The target is a DUF3786 domain-containing protein.

Target sequence: MKKTIVSNYERLNDEWAKRISGMDIDGLMKKLPELKREGDCLTIRHFARKYAMSLENFAIAAAEDDLPVTSNARLNIYTLLWYSREGAALTGDFKPFESLRGAGPFGPAFKKGVLAPFAAAFSGRTEALLQACEVLGGRRLNISDAGFELSAFDCIPVRYYFWDGDEEFPAQANMLFDMSCTDFIHVESIVTIATEGMRRIAEAAGVSLDRSAF

Starting minibinder sequence: QEDFDPLEYIDYVLEENGITEEEAKERFQLFYQLLDYAEEVDVDDEEDIENFIDILYAFVAMFLYYKREERR

Modelled complex:
């Protein structure tokens, strides 16, 4: 059954570029003010890193460095452009993933596939998480052993909470999202947003991360 | 242990639940991430296998729930 093939994930991103190519660019920029036109590209920041989408072929590349761009980052940007609704606005009411509109049935998979790997990677390494917060320009929160808010996008803040473990209990993590996030992006992409943020945090902290499911 | 094939197991579980691979790919982008994850499962690690199986069942439950809600 196993075959040597190009990642199915890369094919999905190519399909998204095609979908975005048919959209009204002026309309996109109106509904997403954080999206900027810079020459022949639209630019946007995703977890502090600047990306550029070509208006010629709609491919996404890094705008300020030569580091690789993950498939999750591309997907998150494409689906933000596609799903965002006119008039969507932050509420300031932050909820765990399973409480978001439509997310409940996927809660166990999010816990096992996203939150648990995050907690395991930073067990015993609270100072590394605090360092990552500074590197990524995050806002410290006065909750948990290392709580901070990062901007996946200006319209989608994500709060990362971490409670280190001890001899009796393993480390735990949670992630909270503004209730409006499902007005800006599809709930499935909230999962890949969480994972890309986790990857960026681990990169900034100099910590190896076991691969998450999503 | 080394005989466990995560991709074959996905096919098995989808079939048991009446889900075609084409349908899963068309309806949920997270299915692509699940396929990539399956290729990285450490088949010599029982805990990694158990985590994979739990995640697969959670995906299927999510799929069936949303598919049924879309038809109402």
């Amino acid at each position: 059954m196993k075959k040597t093939i190009v990642s199915n994930y890369e094919r999905l991103n190519d399909e998204w570029a095609k979908r975005i190519s048919g959209m009204d660019i002026d309309g996109l920029m109106k509904k997403l003010p954080e999206l900027k036109r810079e020459g022949d590209c639209l630019t946007i920041r995703h977890f502090a890193r600047k990306y550029a989408m070509s208006l010629e072929n709609f491919a996404i590349a890094a705008a300020e460095d030569d580091l690789p761009v993950t498939s999750n980052a591309r997907l998150n940007i494409y689906t933000l452009l596609w799903y965002s609704r006119e008039g969507a606005a932050l509420t300031g009411d932050f909820k765990p993933f399973e409480s978001l509109r439509g997310a409940g049935p996927f809660g166990p998979a999010f816990k096992k596939g996203v939150l648990a790997p995050f907690a395991a990677a930073f067990s015993g390494r609270t100072e590394a998480l605090l360092q990552a917060c500074e590197v990524l320009g995050g806002r410290r929160l006065n909750i948990s052993d290392a709580g901070f808010e990062l901007s996946a996008f200006d319209c989608i803040p994500v709060r990362y909470y971490f409670w280190d473990g001890d001899e009796e209990f393993p480390a735990q993590a949670n992630m909270l999202f503004d209730m409006s996030c499902t007005d800006f992006i599809h709930v499935e992409s909230i999962v890949t947003i969480a994972t890309e943020g986790m990857r960026r945090i681990a990169e900034a902290a100099g910590v190896s991360l076991d691969r998450s499911a999503f | 242990q080394e005989d466990f094939d995560p991709l074959e197991y996905i096919d098995y579980v989808l079939e048991e639940n009446g889900i075609t691979e084409e349908e899963a790919k068309e309806r949920f982008q997270l299915f692509y991430q699940l396929l990539d994850y399956a290729e990285e499962v450490d088949v010599d690690d029982e805990e990694d296998i158990e985590n994979f199986i739990d995640i697969l069942y959670a995906f299927v439950a999510m799929f069936l729930y949303y598919k049924r809600e879309e038809r109402r």

The complexes described here are computed models, and every binding outcome is a prediction drawn from them, not a measurement.

The first variant makes the edit F59L in the binder's fourth helix, where Phe59 only grazes target Phe106. It ranks level with the starting design, which remains the running best. Leu59 rests against target Phe106 and Phe214, but neighboring binder residues lose contacts, which may cancel any benefit.

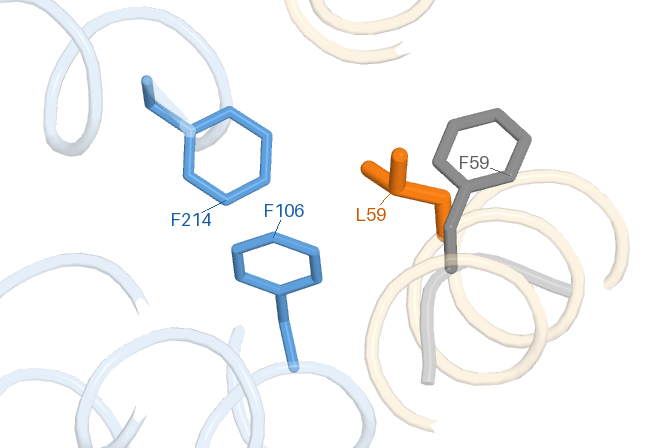
F59L beside target Phe106 and Phe214, with the old side chain in gray, the new one in orange and target residues in blue. In every panel, a dashed line is a polar contact in that particular model; some don't hold up in repeat predictions, and the text doesn't count them.

E8W replaces Glu8, a residue in the binder's first helix with no lasting contact with the target. The ranking is essentially unchanged, and the edit is dropped. Tryptophan finds no steady partner either, probably because this position lies outside the interface.

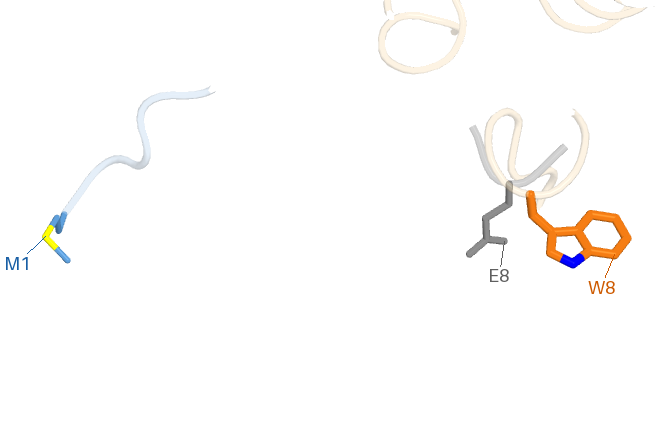
E8W, shown with target Met1.

In the binder's third helix, Q33K changes a glutamine that lies against target Tyr9 and Phe214. This variant ranks higher and becomes the running best. Lys33 keeps both aromatic neighbors and adds hydrogen bonds to target Asn72 and the backbone of Phe214. Those bonds may help, but so may the longer hydrocarbon stretch that lysine lays against the rings.

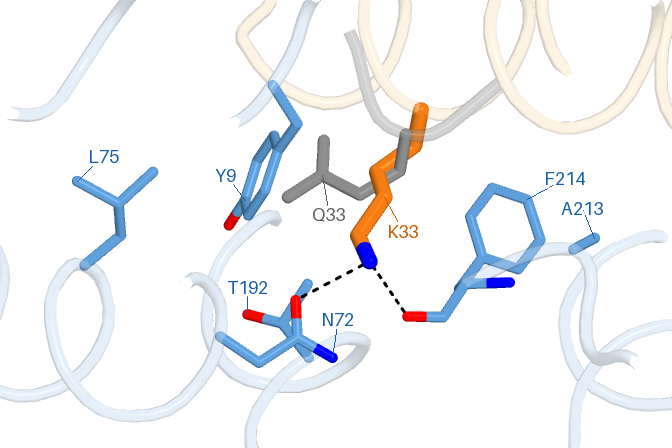
Q33K among target Tyr9, Asn72 and Phe214.

E40Q removes the charge from binder Glu40, which touches target Arg211 and hydrogen-bonds to it through the backbone. The result is a predicted loss, so Glu40 stays. Gln40 preserves both interactions, suggesting that the acid's attraction to the positive arginine is what matters, although binder Lys33 also loses its bond to target Phe214.

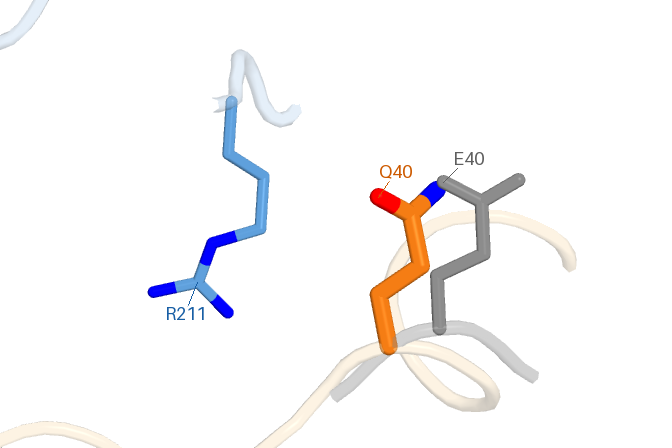
E40Q next to target Arg211.

Q29F alters the third helix where binder Gln29 touches target Leu12 and Trp16, hydrogen-bonds to Trp16 and makes a backbone hydrogen bond to target Glu188. It ranks better and is carried forward. Phe29 leaves Trp16 but keeps the backbone bond, settling among target Leu12, Leu75, Glu188, Ser189 and Thr192. The ring likely fills this partly hydrophobic pocket more completely than an amide can.

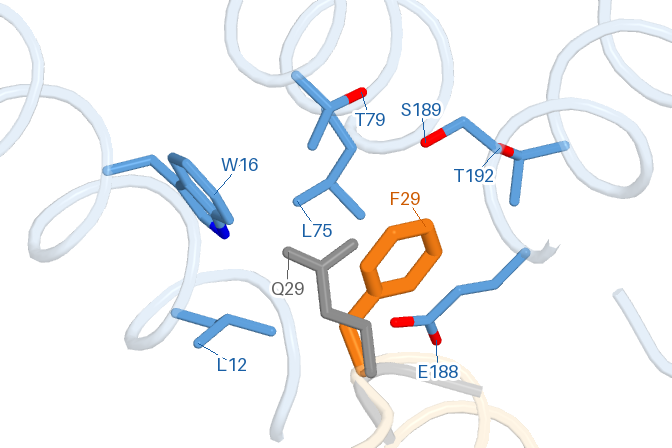
Q29F amid target Leu12, Trp16, Leu75, Glu188 and Thr192.

D54E+F59E+Y66M changes the fourth helix, where binder Asp54 forms a salt bridge with target Lys112, Phe59 skims target Phe106, and Tyr66 touches target Val187 and hydrogen-bonds to the Gly102 backbone. The variant ranks far lower and is discarded. Glu54 keeps the bridge, Glu59 presses against Phe106, and Met66 keeps its neighbors without the hydrogen bond. Burying an acid against an aromatic ring is a plausible cause, but the edits are not separated.

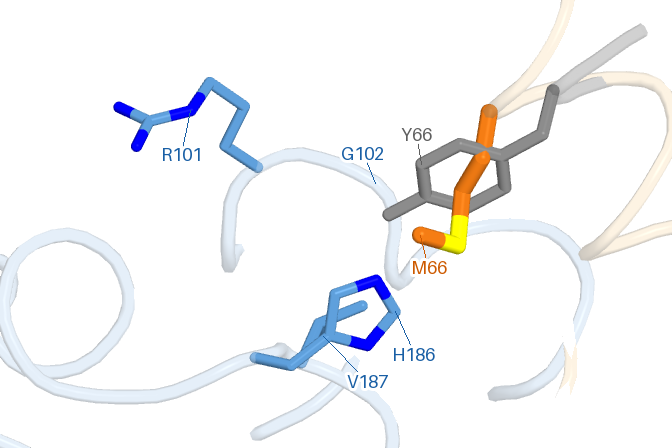
Y66M, one of the variant's three edits, near target Gly102 and Val187.

L30I+M62I replaces binder Leu30, nestled among target Phe106, Glu188, Val191 and Phe214, and binder Met62, which also meets Phe106. A large predicted loss follows, and neither edit is kept. Ile30 retains leucine's partners and Ile62 adds target Pro105, so the contacts do not explain the drop. Isoleucine's branch near the backbone may fit poorly at either site.

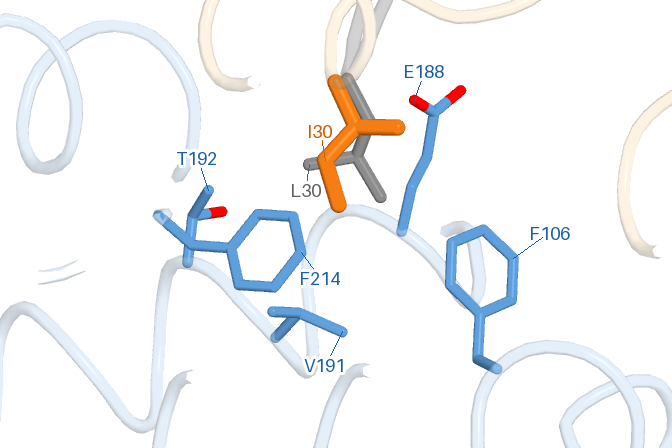
L30I among target Phe106, Glu188, Val191 and Phe214.

M62Q puts an amide where binder Met62 leans on target Phe106. It ranks worse, leaving methionine in place. Gln62 touches target Pro105 and Phe106 and hydrogen-bonds to the backbone of target Gly102 and Phe106. These bonds probably fail to repay the cost of stripping water from a polar group on a largely nonpolar surface.

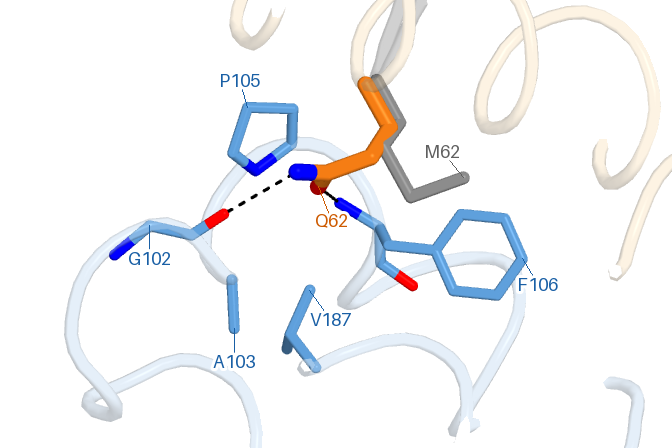
M62Q beside target Gly102, Pro105 and Phe106.

Back in the third helix, L35Y enlarges binder Leu35, which only brushes target Asn8. The variant ranks lower and is set aside. Tyr35 has no stable contact with the target and the rest of the interface is unchanged, so the cause is unclear.

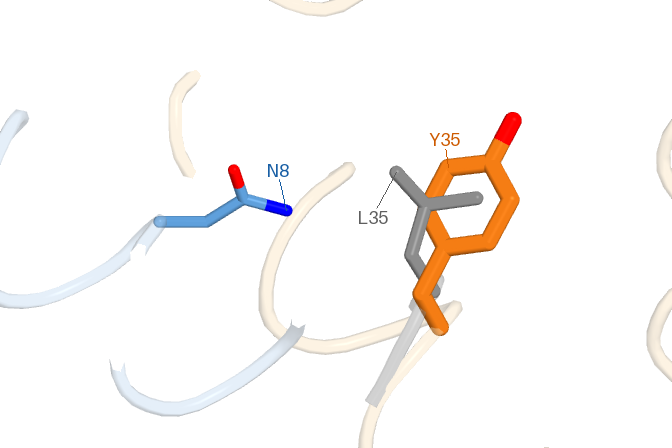
L35Y, shown with target Asn8.

A58S+M62F edits successive turns of the fourth helix, where binder Ala58 touches target Ala109 and Met62 touches target Phe106. The pair brings a large predicted gain and becomes the running best. Ser58 hydrogen-bonds to the backbone of target Pro105 and Ala109 and meets Pro108, while Phe62 spans target Phe106 and Val187. A small hydroxyl plausibly suits the accessible backbone and a ring the hydrophobic patch, though neither edit can be credited alone.

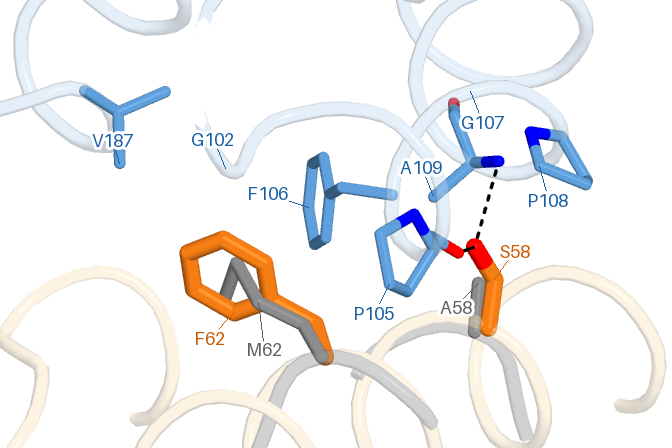
A58S+M62F along target Pro105, Phe106, Pro108, Ala109 and Val187.

N51D+D54E+Y66H stays on that helix. Binder Asn51 lies just within reach of target Lys112, Asp54 forms a salt bridge with it, and Tyr66 now rests on target Gly102 and Val187 without a hydrogen bond. The variant ranks higher, and all three edits carry forward. Asp51 takes over the bridge, Glu54 lies along target Pro108 and Lys112, and His66 restores the bond to the Gly102 backbone. The predicted gain could come from the relocated charge pair, the restored bond or both.

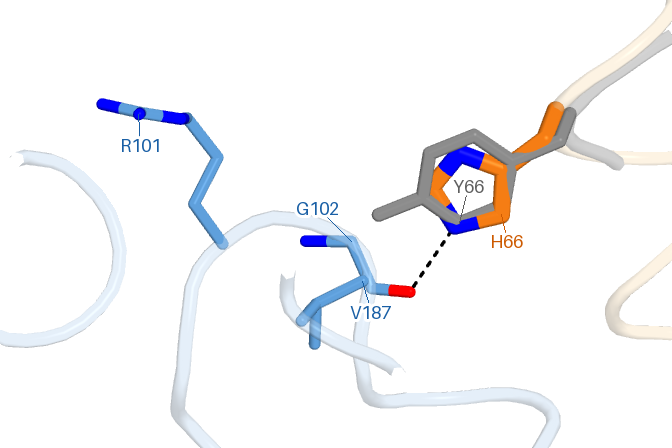
Y66H, one of the variant's three edits, near target Gly102 and Val187.

H66I swaps out the binder histidine that hydrogen-bonds to the backbone of target Gly102. It ranks worse, so His66 remains. Ile66 makes only glancing contact with target Gly102 and Val187, and its side chain cannot donate a hydrogen bond. Losing both the bond and the close fit is the likely cost.

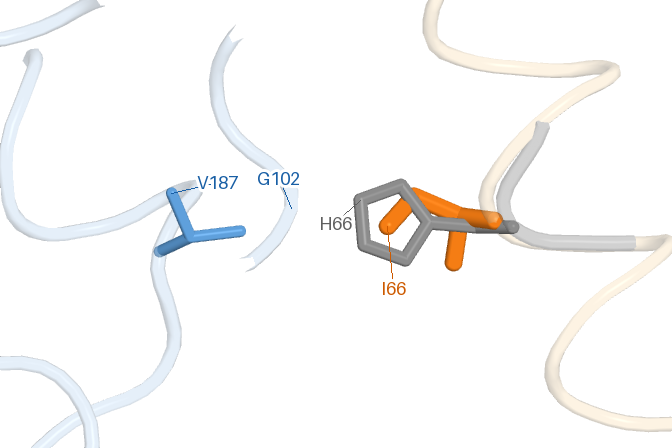
H66I beside target Gly102 and Val187.

K33M replaces binder Lys33, which at this stage touches target Tyr9 and Phe214 and hydrogen-bonds to target Ser71 and Asn72. The ranking holds steady, and lysine is retained. Met33 loses the bonds, keeps both rings as neighbors and adds target Thr192. Since methionine matches lysine and lysine outranks glutamine, a long chain with nonpolar surface seems more important here than charge.

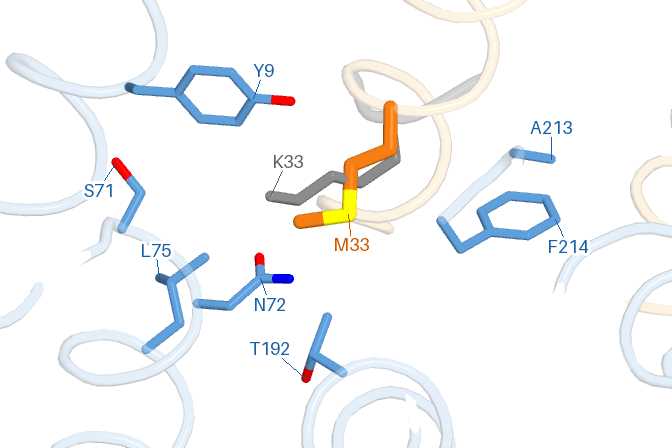
K33M among target Tyr9, Ser71, Asn72, Thr192 and Phe214.

I55W adds bulk in the fourth helix, where binder Ile55 sits against target Ala109, Lys112 and Phe214. The predicted loss is large, and the edit is rejected. Trp55 keeps Phe214 but shifts to target Phe106 and Ala213, while binder Ser58 and Lys33 lose their hydrogen bonds to target Pro105 and Ser71, respectively. The indole is probably too big, disturbing how both helices sit.

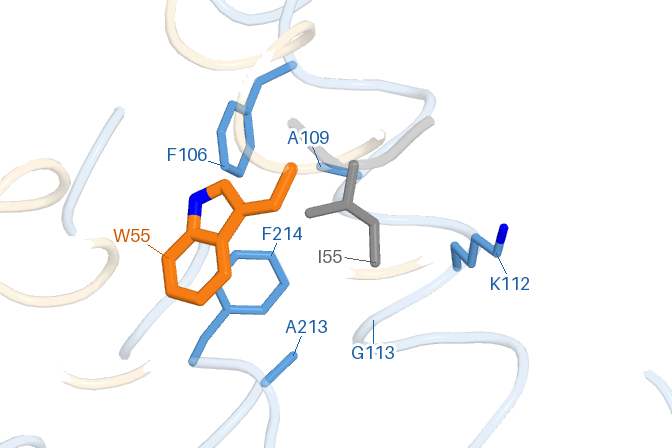
I55W amid target Phe106, Ala109, Lys112, Ala213 and Phe214.

I55V trims a carbon from the same isoleucine, in its niche beside target Ala109, Lys112 and Phe214. This variant ranks on a par with the running best, which keeps Ile55. Val55 no longer reaches Lys112 but holds Ala109 and Phe214, suggesting that these hydrophobic contacts are sufficient.

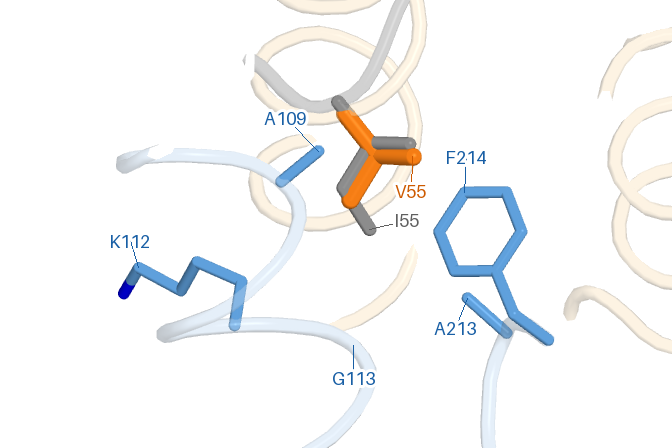
I55V beside target Ala109, Lys112 and Phe214.

F29R+F62G removes two binder rings: Phe29, lodged among target Leu75, Glu188, Ser189 and Thr192, and Phe62, which covers target Pro105, Phe106 and Val187. It ranks far worse, and both phenylalanines stay. Arg29 gains a salt bridge to Glu188 and hydrogen bonds to Ser189 and Thr192, whereas Gly62 scarcely reaches the target. The polar links apparently cannot replace the lost hydrophobic burial, and glycine may also loosen the helix, but each edit's share is unknown.

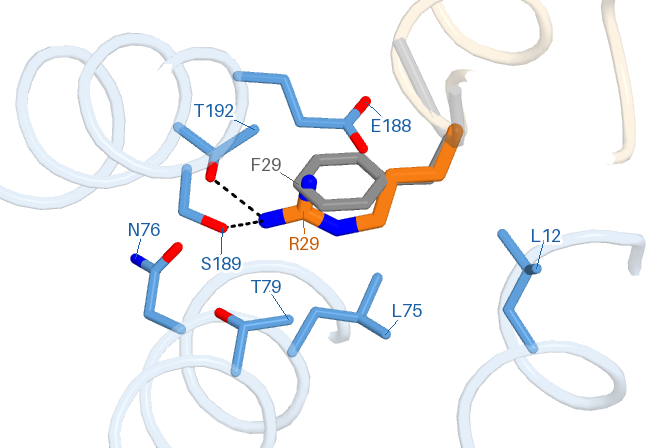
F29R among target Leu75, Glu188, Ser189 and Thr192.

D48E+E54D+Y65F makes conservative changes along the fourth helix, where binder Asp48 forms a salt bridge with target Arg211, Glu54 touches target Pro108 and Lys112, and Tyr65 lies on target Pro105. There is no appreciable change in rank, and the edits are not adopted. Glu48 loses its bridge, Asp54 gains one with Lys112, and Phe65 stays on Pro105. The changes in charge pairing may offset each other.

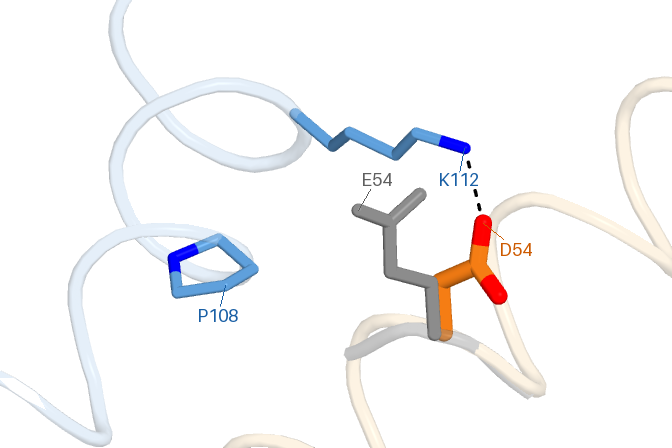
E54D, one of the variant's three edits, beside target Pro108 and Lys112.

The overall best design carries Q29F+Q33K+N51D+D54E+A58S+M62F+Y66H. It ranks far higher than the start, and its interface is predicted with confidence.

Final sequence: QEDFDPLEYIDYVLEENGITEEEAKERFFLFYKLLDYAEEVDVDDEEDIEDFIEILYSFVAFFLYHKREERR

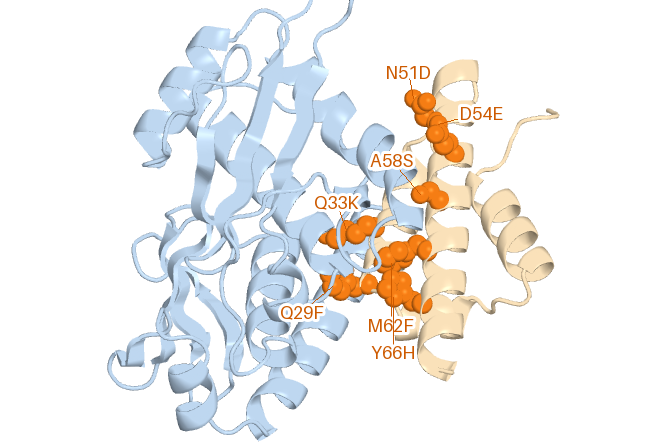
The whole final complex, with the target in pale blue, the binder in pale orange and side chains that differ from the start as orange spheres.

The predictions favor a binder whose third and fourth helices present a hydrophobic center edged with polar contacts. On the third helix, they favor phenylalanine at position 29 against target Leu75 and Thr192, and lysine or methionine at 33 against target Tyr9 and Phe214. Binder Leu30 is worth keeping beside target Phe106, as are the backbone bonds from positions 29 and 30 to target Glu188. On the fourth helix, the preference is for a compact aliphatic residue at 55, phenylalanine or leucine at 59, and Ser58 paired with Phe62 over the target stretch from Pro105 to Ala109.

At the edges, the models favor a hydrogen-bond donor such as histidine at binder position 66, facing target Gly102, and acids near target Lys112 and Arg211, although their best arrangement is unsettled. Glutamate also outranks glutamine at binder position 40, though it is not among the final design's contacts.

The single changes to avoid in the binder are tryptophan at 55, glutamine at 62, isoleucine at 66 and tyrosine at 35. Arginine at 29, isoleucine at 30, glutamate at 59, and isoleucine or glycine at 62 are suspect, but appear only alongside other edits. Above all, extra hydrogen bonds bring no predicted gain here when they come at the expense of hydrophobic contact around target Phe106.